Client: My target is an acyl carrier protein from Actinomycetes: MTTQPTDLDTLEKLVIQQIEEETGHQNVTLAGKLNELDMDSLTFSEVLMNLERQLGVGLDLVETFEINRDTSVADLLRAISAEL

The starting binder is a nanobody: QVQLVESGGGVVQAGGSLRLSCAASGSTSNILAYAWYRQAPGNVRRLVAAINRYIGQKNYEDSVRGRFTISRDNAENTVSLQMNSLKPEDTAIYYCNVIIRDLVTGIRPDSWGQGTQVTVSS

Modelled complex:
């Protein structure tokens, strides 16, 4: 386990918190669809930029993450986790 | 303050291809997206393509969809525009820019480079 400083529960809370802060949605869940959460391209960048700074690592999901109407918060969490 | 260097323009016959390249340097930590714009004579500068800094989401002007491909390399802070099936109406000065998060002015395009001329002859 190389997850210093972040375990999956902590990462989940951070991801959800940032989505809620940048979109204004409340009670976001892992099943939530990103396109239903008003996550346009620039909002995505802001969420990931904030997470990058909180986690102290660089994030680059260009080749590993694709957004469509079925893409969920859980899918994003998985993609971020894979970069850690 | 981001410095932008565009390259790859030139003269090409209709149906041909060109690849534009852009290197960004300076204060790159606030970049949210990379974009290509173009300005034809007598017209305003218009968005051609954009790519998100962190994810693979790309956006294209309708007239270039299927012919142009934007791509980037985060490690080198570069962005490219592959232009295939070029048409005379693609003739323009092409500019690279970045969309930044600025604490004072909000989300905005940063500064413009010199641009690179693309001329498509029939």
């Amino acid at each position: 386990m190389t997850t210093q400083p972040t375990d999956l529960d902590t990462l989940e809370k951070l991801v959800i918190q940032q989505i809620e802060e940048e979109t204004g949605h409340q009670n976001v869940t892992l099943a939530g669809k990103l396109n239903e959460l008003d996550m346009d391209s620039l909002t995505f960048s802001e969420v990931l930029m904030n997470l990058e700074r909180q986690l102290g690592v660089g994030l680059d999901l260009v080749e590993t993450f694709e957004i469509n109407r079925d893409t969920s918060v859980a899918d994003l969490l998985r993609a971020i986790s894979a970069e850690l | 303050q981001v410095q932008l260097v565009e390259s790859g323009g030139g003269v090409v016959q209709a149906g041909g291809s060109l690849r534009l390249s852009c290197a960004a340097s300076g204060s790159t930590s606030n970049i949210l997206a990379y974009a290509w714009y173009r300005q034809a004579p007598g017209n305003v500068r218009r968005l051609v393509a954009a790519i998100n800094r962190y994810i693979g989401q790309k956006n294209y002007e309708d007239s270039v969809r299927g012919r142009f491909t934007i791509s980037r390399d985060n490690a080198e802070n570069t962005v490219s525009l592959q232009m295939n099936s070029l048409k005379p109406e693609d003739t323009a000065i092409y500019y690279c820019n970045v969309i930044i998060r600025d604490l004072v002015t909000g989300i905005r395009p940063d500064s413009w480079g010199q641009g690179t001329q693309v001329t498509v002859s029939s």

Where do they meet?

Consultant: The site covers helical target residues from S41 to R53, along with loop residues M39, D40 and several from L59 to I67. Numbering is sequential along each chain and follows no antibody scheme. All structures and binding effects here are computed predictions, not measurements.

Client: What does N52->F do in the binder's CDR2?

Consultant: N52 hydrogen-bonds to target S41 and S45, including the backbone of S41. The predicted effect is strongly negative. The mutant has no reliable pose, probably because a bulky ring cannot replace the amide's hydrogen bonds.

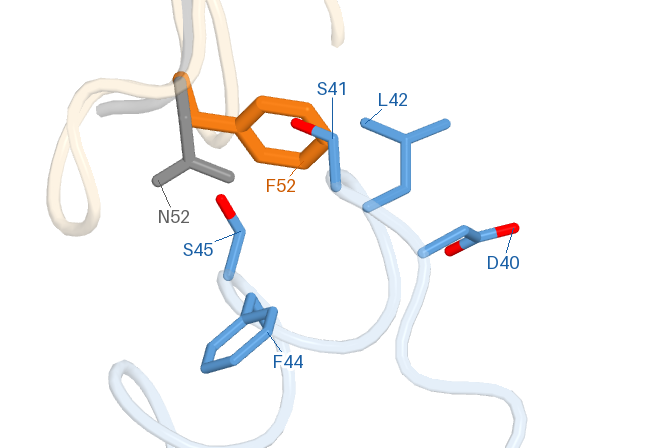
N52->F laid onto the earlier pose near target S41, F44 and S45, with the old side chain gray, the new one orange and target residues blue. These views use one predicted model apiece and draw its polar contacts as dashes; the text goes by what most predictions agree on, which may be fewer bonds.

Client: And N52->D, facing the same target serines?

Consultant: It is predicted to impair binding, and its placement is uncertain. Aspartate has nearly the shape of asparagine, but adds a charge and cannot donate a side-chain hydrogen bond, either of which may matter.

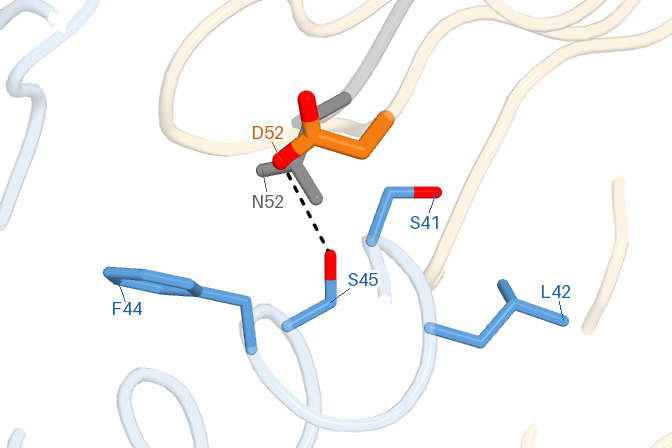
N52->D beside target S41, L42, F44 and S45.

Client: What about N30->I in CDR1?

Consultant: N30 only grazes target M49. The predicted loss is large, and no dependable pose emerges. So faint a contact does not explain the result.

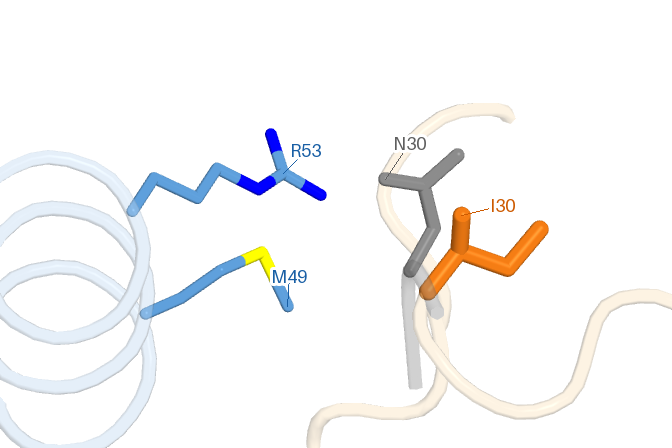
N30->I laid onto the earlier pose, with target M49 and R53.

Client: How does Y54->E in CDR2 fare?

Consultant: Y54 lies against target S45, L48, M49 and E52, hydrogen-bonds to E52, and pairs its backbone with that of target L61 and V62. The mutant is predicted to bind far worse. It cannot be placed with confidence; glutamate likely gives up the ring's packing while bringing negative charge toward target E52.

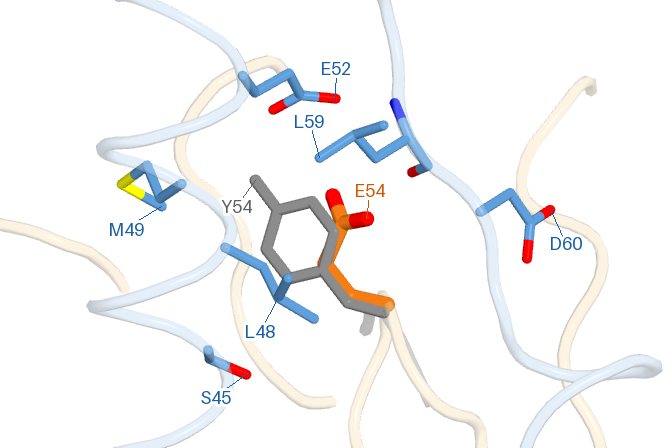
Y54->E laid onto the earlier pose, with target S45, L48, M49 and E52.

Client: Suppose that same tyrosine gets Y54->H instead?

Consultant: That brings a large predicted loss too, with no trustworthy pose. An aromatic ring alone seems insufficient: histidine is shorter and more polar, and may neither cover target L48 and M49 nor reach E52.

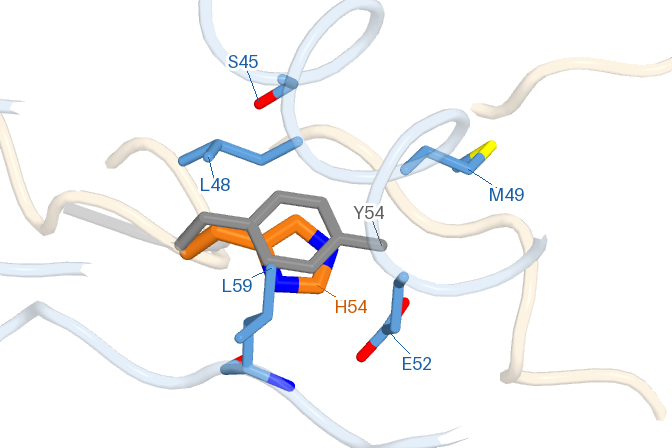
Y54->H laid onto the earlier pose, with target L48, M49, E52 and L59.

Client: What happens with L32->G in CDR1?

Consultant: L32 nestles among target L42, S45, E46 and M49, and its backbone hydrogen-bonds to S45. The edit is predicted to impair binding severely, leaving the pose unresolved. Glycine removes the hydrophobic side chain, which probably opens a gap and may loosen the loop.

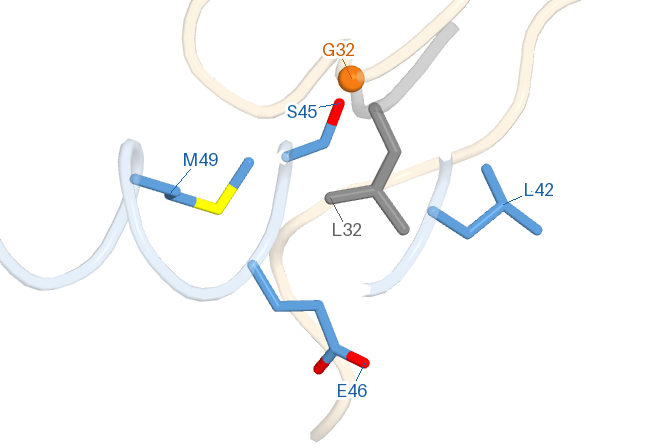
L32->G laid onto the earlier pose, with target L42, S45, E46 and M49.

Client: And G56->N in CDR2?

Consultant: G56 just brushes target L61, V62 and F65. The predicted effect is positive, so this mutant becomes the parent sequence, on which further edits are made. N56 rests against target V62, suggesting that a side chain here uses surface that glycine leaves uncovered.

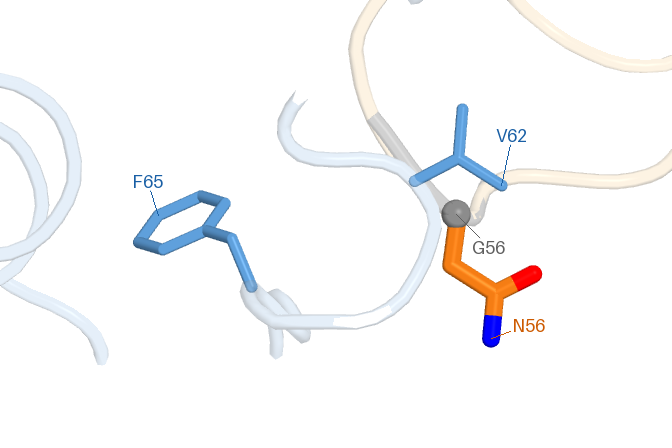
G56->N beside target V62 and F65.

Client: What about R53->S in the binder's CDR2?

Consultant: Binder R53 makes only glancing contact with target S45, E52 and V62. The mutant is predicted to bind much worse and has no convincing pose. The contacts offer little explanation, though arginine might support the loop's shape or complement the charge of target E52.

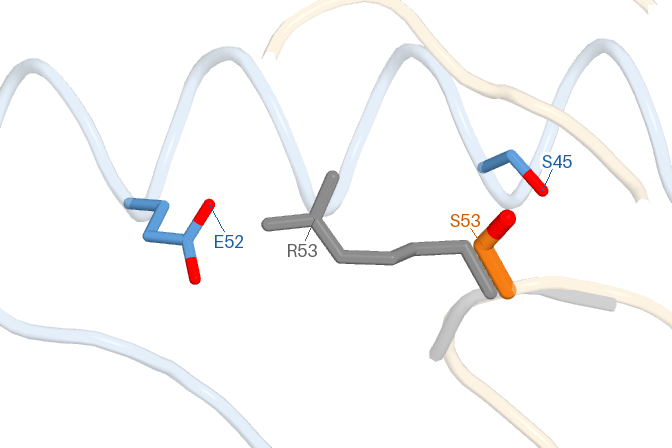
Binder R53->S beside target S45 and E52.

Client: How does N30->S in CDR1 compare with the parent sequence?

Consultant: In the current parent sequence, N30 hydrogen-bonds to target R53. Predicted binding is about the same, and the edit is not kept. S30 loses that bond and merely skims target M49, so the bond looks dispensable. Given the earlier isoleucine result, this position may prefer a small polar residue.

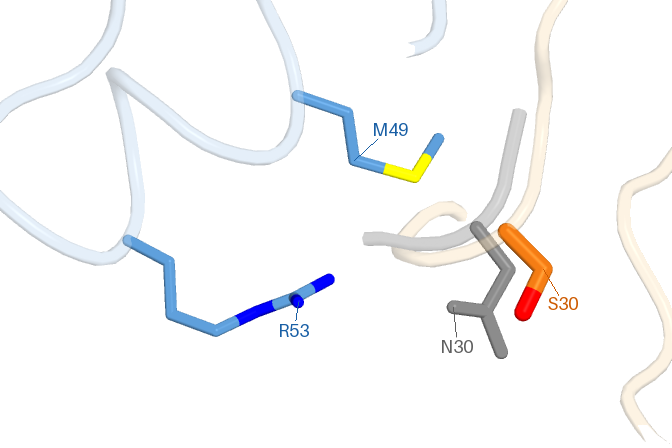
N30->S beside target M49 and R53.

Client: What does V104->S do in CDR3?

Consultant: V104 has no consistent contact with the target. The predicted effect is neutral, so valine stays. Serine finds no lasting partner either, which probably explains the indifference, although elsewhere binder I55 picks up contact with target I67.

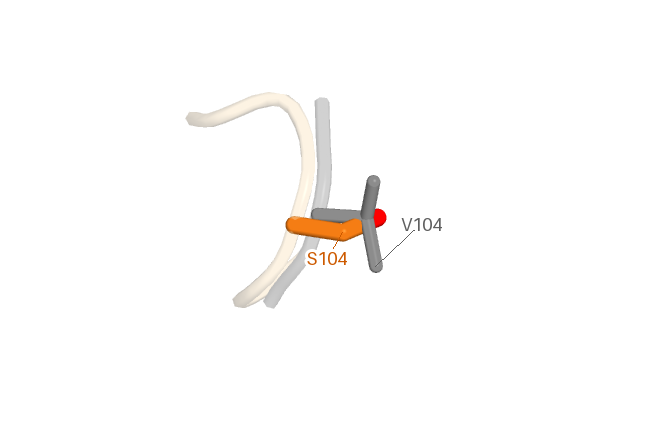
V104->S, with no target residue close enough to be drawn.

Client: Back in CDR2, what about N52->L?

Consultant: N52 still hydrogen-bonds to target S41 and S45. A large loss is predicted, with no reliable pose. Leucine is close to asparagine in size but nonpolar. Together with phenylalanine and aspartate, it points to a need for the neutral amide's hydrogen bonding.

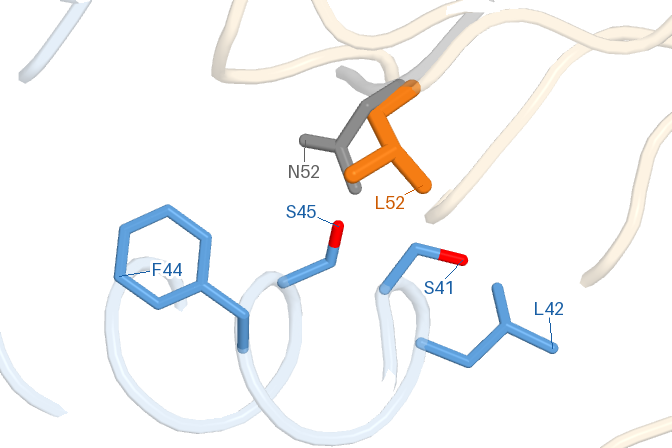
N52->L beside target S41, L42, F44 and S45.

Client: And S29->Y in CDR1?

Consultant: The backbone of S29 hydrogen-bonds to target R53. This mutant is predicted to bind worse. Y29 holds no stable contact with the target, while binder I55 gains one with target I67. The bulky ring may shift CDR1 without finding a surface of its own.

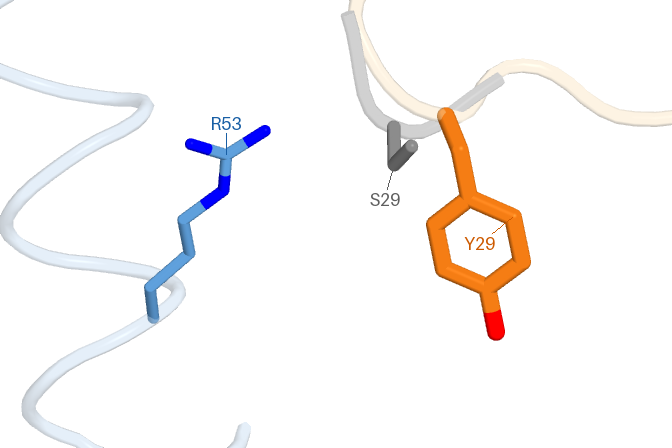
S29->Y beside target R53.

Client: What does Y54->E do now that the parent sequence carries N56?

Consultant: Y54 has its earlier contacts here and also lies against target L59. The predicted effect is again strongly negative, and the pose is uncertain. Binder N56 apparently cannot compensate for putting a carboxylate on this largely hydrophobic patch beside target E52.

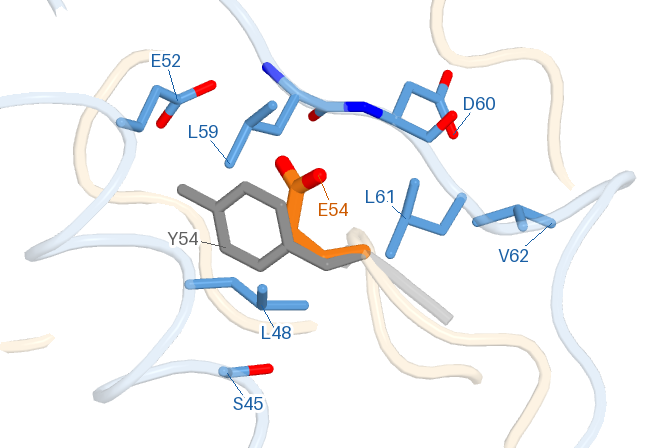
Y54->E laid onto the earlier pose, with target L48, E52, L59, L61 and V62.

Client: How about I31->F in CDR1?

Consultant: I31 lightly touches target M49. The edit is predicted to impair binding. F31 touches M49 just as lightly, but binder S29 loses its backbone bond to target R53. Binder R101 also loses its bond to target N50 and its closeness to target R53. The larger ring may act indirectly, by displacing neighboring residues.

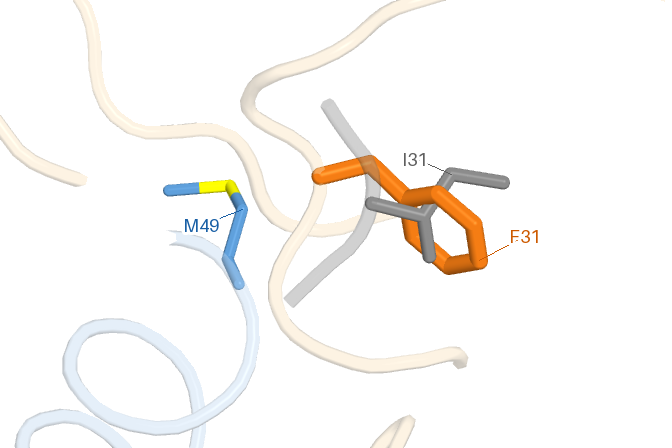
I31->F beside target M49.

Client: What about S29->K, where the serine's backbone bonds to target R53?

Consultant: Predicted binding is essentially unchanged, and the parent sequence keeps serine. K29 only grazes target M49 and R53. Lysine and tyrosine both give up the backbone bond, so its loss alone is unlikely to explain the tyrosine result.

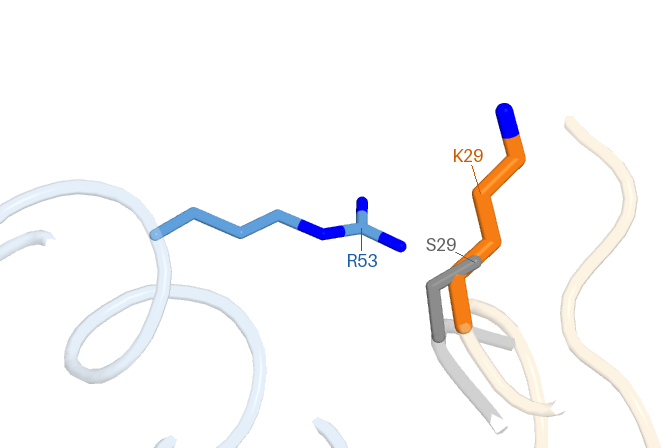
S29->K beside target R53.

Client: What happens with Q57->W in CDR2?

Consultant: Q57 rests against target S41. The predicted gain is large, and W57 joins N56 in the parent sequence. Tryptophan spreads across target D40, S41, F44 and I67. Its broad ring probably buries hydrophobic surface that glutamine leaves open. Binder S29 loses its backbone bond to target R53, another hint that this bond is dispensable.

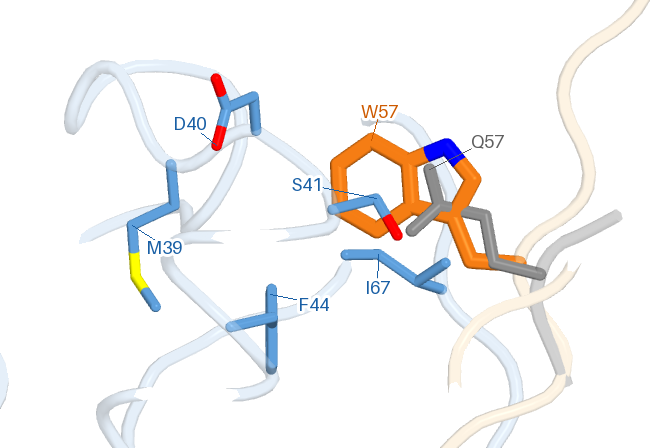
Q57->W beside target M39, D40, S41, F44 and I67.

Client: And W57->T, on that same target patch?

Consultant: The mutant is predicted to bind far worse. T57 scarcely reaches target S41 and I67, and a new contact between binder I55 and target I67 does not make up for it. This supports the idea that the position rewards a broad side chain.

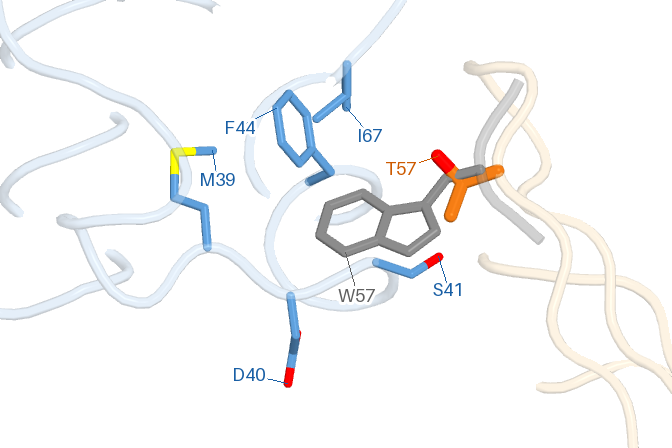
W57->T beside target M39, D40, S41, F44 and I67.

Client: Next door in CDR2, what does N56->I do?

Consultant: N56 sits against target V62. The predicted effect is negative. I56 sits against V62 too, so the contacts do not explain the difference. Perhaps the loop favors a small polar side chain and accommodates branched isoleucine poorly.

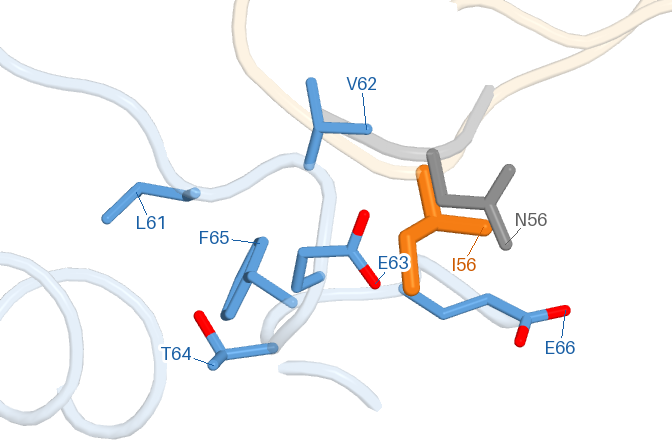
N56->I beside target L61, V62, E63 and F65.

Client: How does R101->Y in CDR3 fare?

Consultant: R101 forms a salt bridge with target E46, lies along E46 and M49, and hydrogen-bonds to N50, though it is near the like charge of target R53. The predicted loss is large. Y101 retains only the M49 contact, while binder I107 gains one with target L42. Losing the salt bridge and hydrogen bond likely outweighs any relief from repulsion.

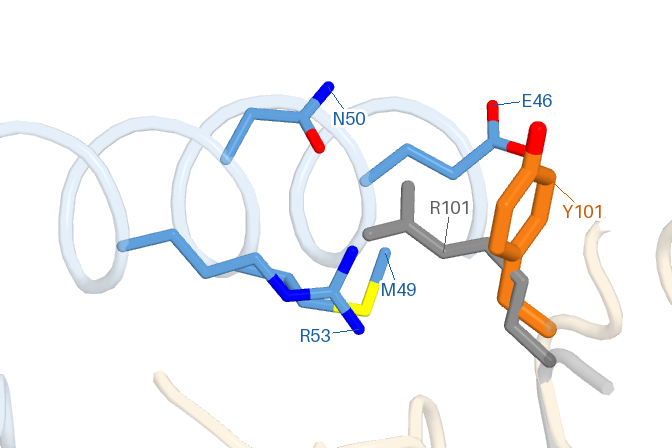
R101->Y beside target E46, M49, N50 and R53.

Client: Which design is best overall?

Consultant: The one carrying G56->N and Q57->W: QVQLVESGGGVVQAGGSLRLSCAASGSTSNILAYAWYRQAPGNVRRLVAAINRYINWKNYEDSVRGRFTISRDNAENTVSLQMNSLKPEDTAIYYCNVIIRDLVTGIRPDSWGQGTQVTVSS

It is predicted to bind far better than the starting design, with moderate confidence in the modelled interface.

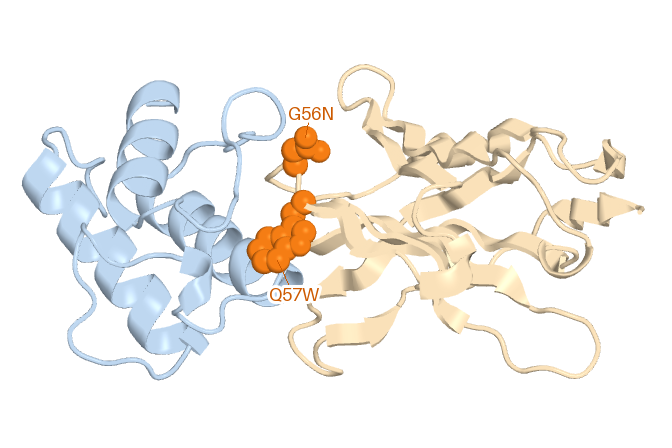
The whole final complex, with the target pale blue, the binder pale orange and the side chains from G56->N and Q57->W as orange spheres.

Client: So what does this target want from a binder?

Consultant: The predictions favor an interface centered on CDR2. Binder position 52 suits a neutral amide that bonds to target S41 and S45. Position 54 suits tyrosine, covering target L48 and M49 while bonding to E52. Position 57 favors a broad aromatic ring over target F44 and I67, and position 56 favors asparagine over glycine or isoleucine beside target V62.

Around that core, they favor hydrophobic L32 on the binder against target L42 and M49, and positive R101 opposite target E46. Binder I55 and I99 add hydrophobic contacts, though no edit tests them. Binder R53 also appears worth keeping, despite its faint contacts.

The predictions argue against replacing the binder's amide at 52 with a nonpolar or acidic group, putting glutamate or histidine at 54, shrinking 32 or 57, or giving up the salt bridge at 101. At the edges, binder positions 29, 30 and 104 accept the polar replacements tried without a predicted gain, whereas tyrosine at 29, isoleucine at 30 and phenylalanine at 31 all bring predicted losses. Added bulk seems to pay only where the target offers a surface for it to cover.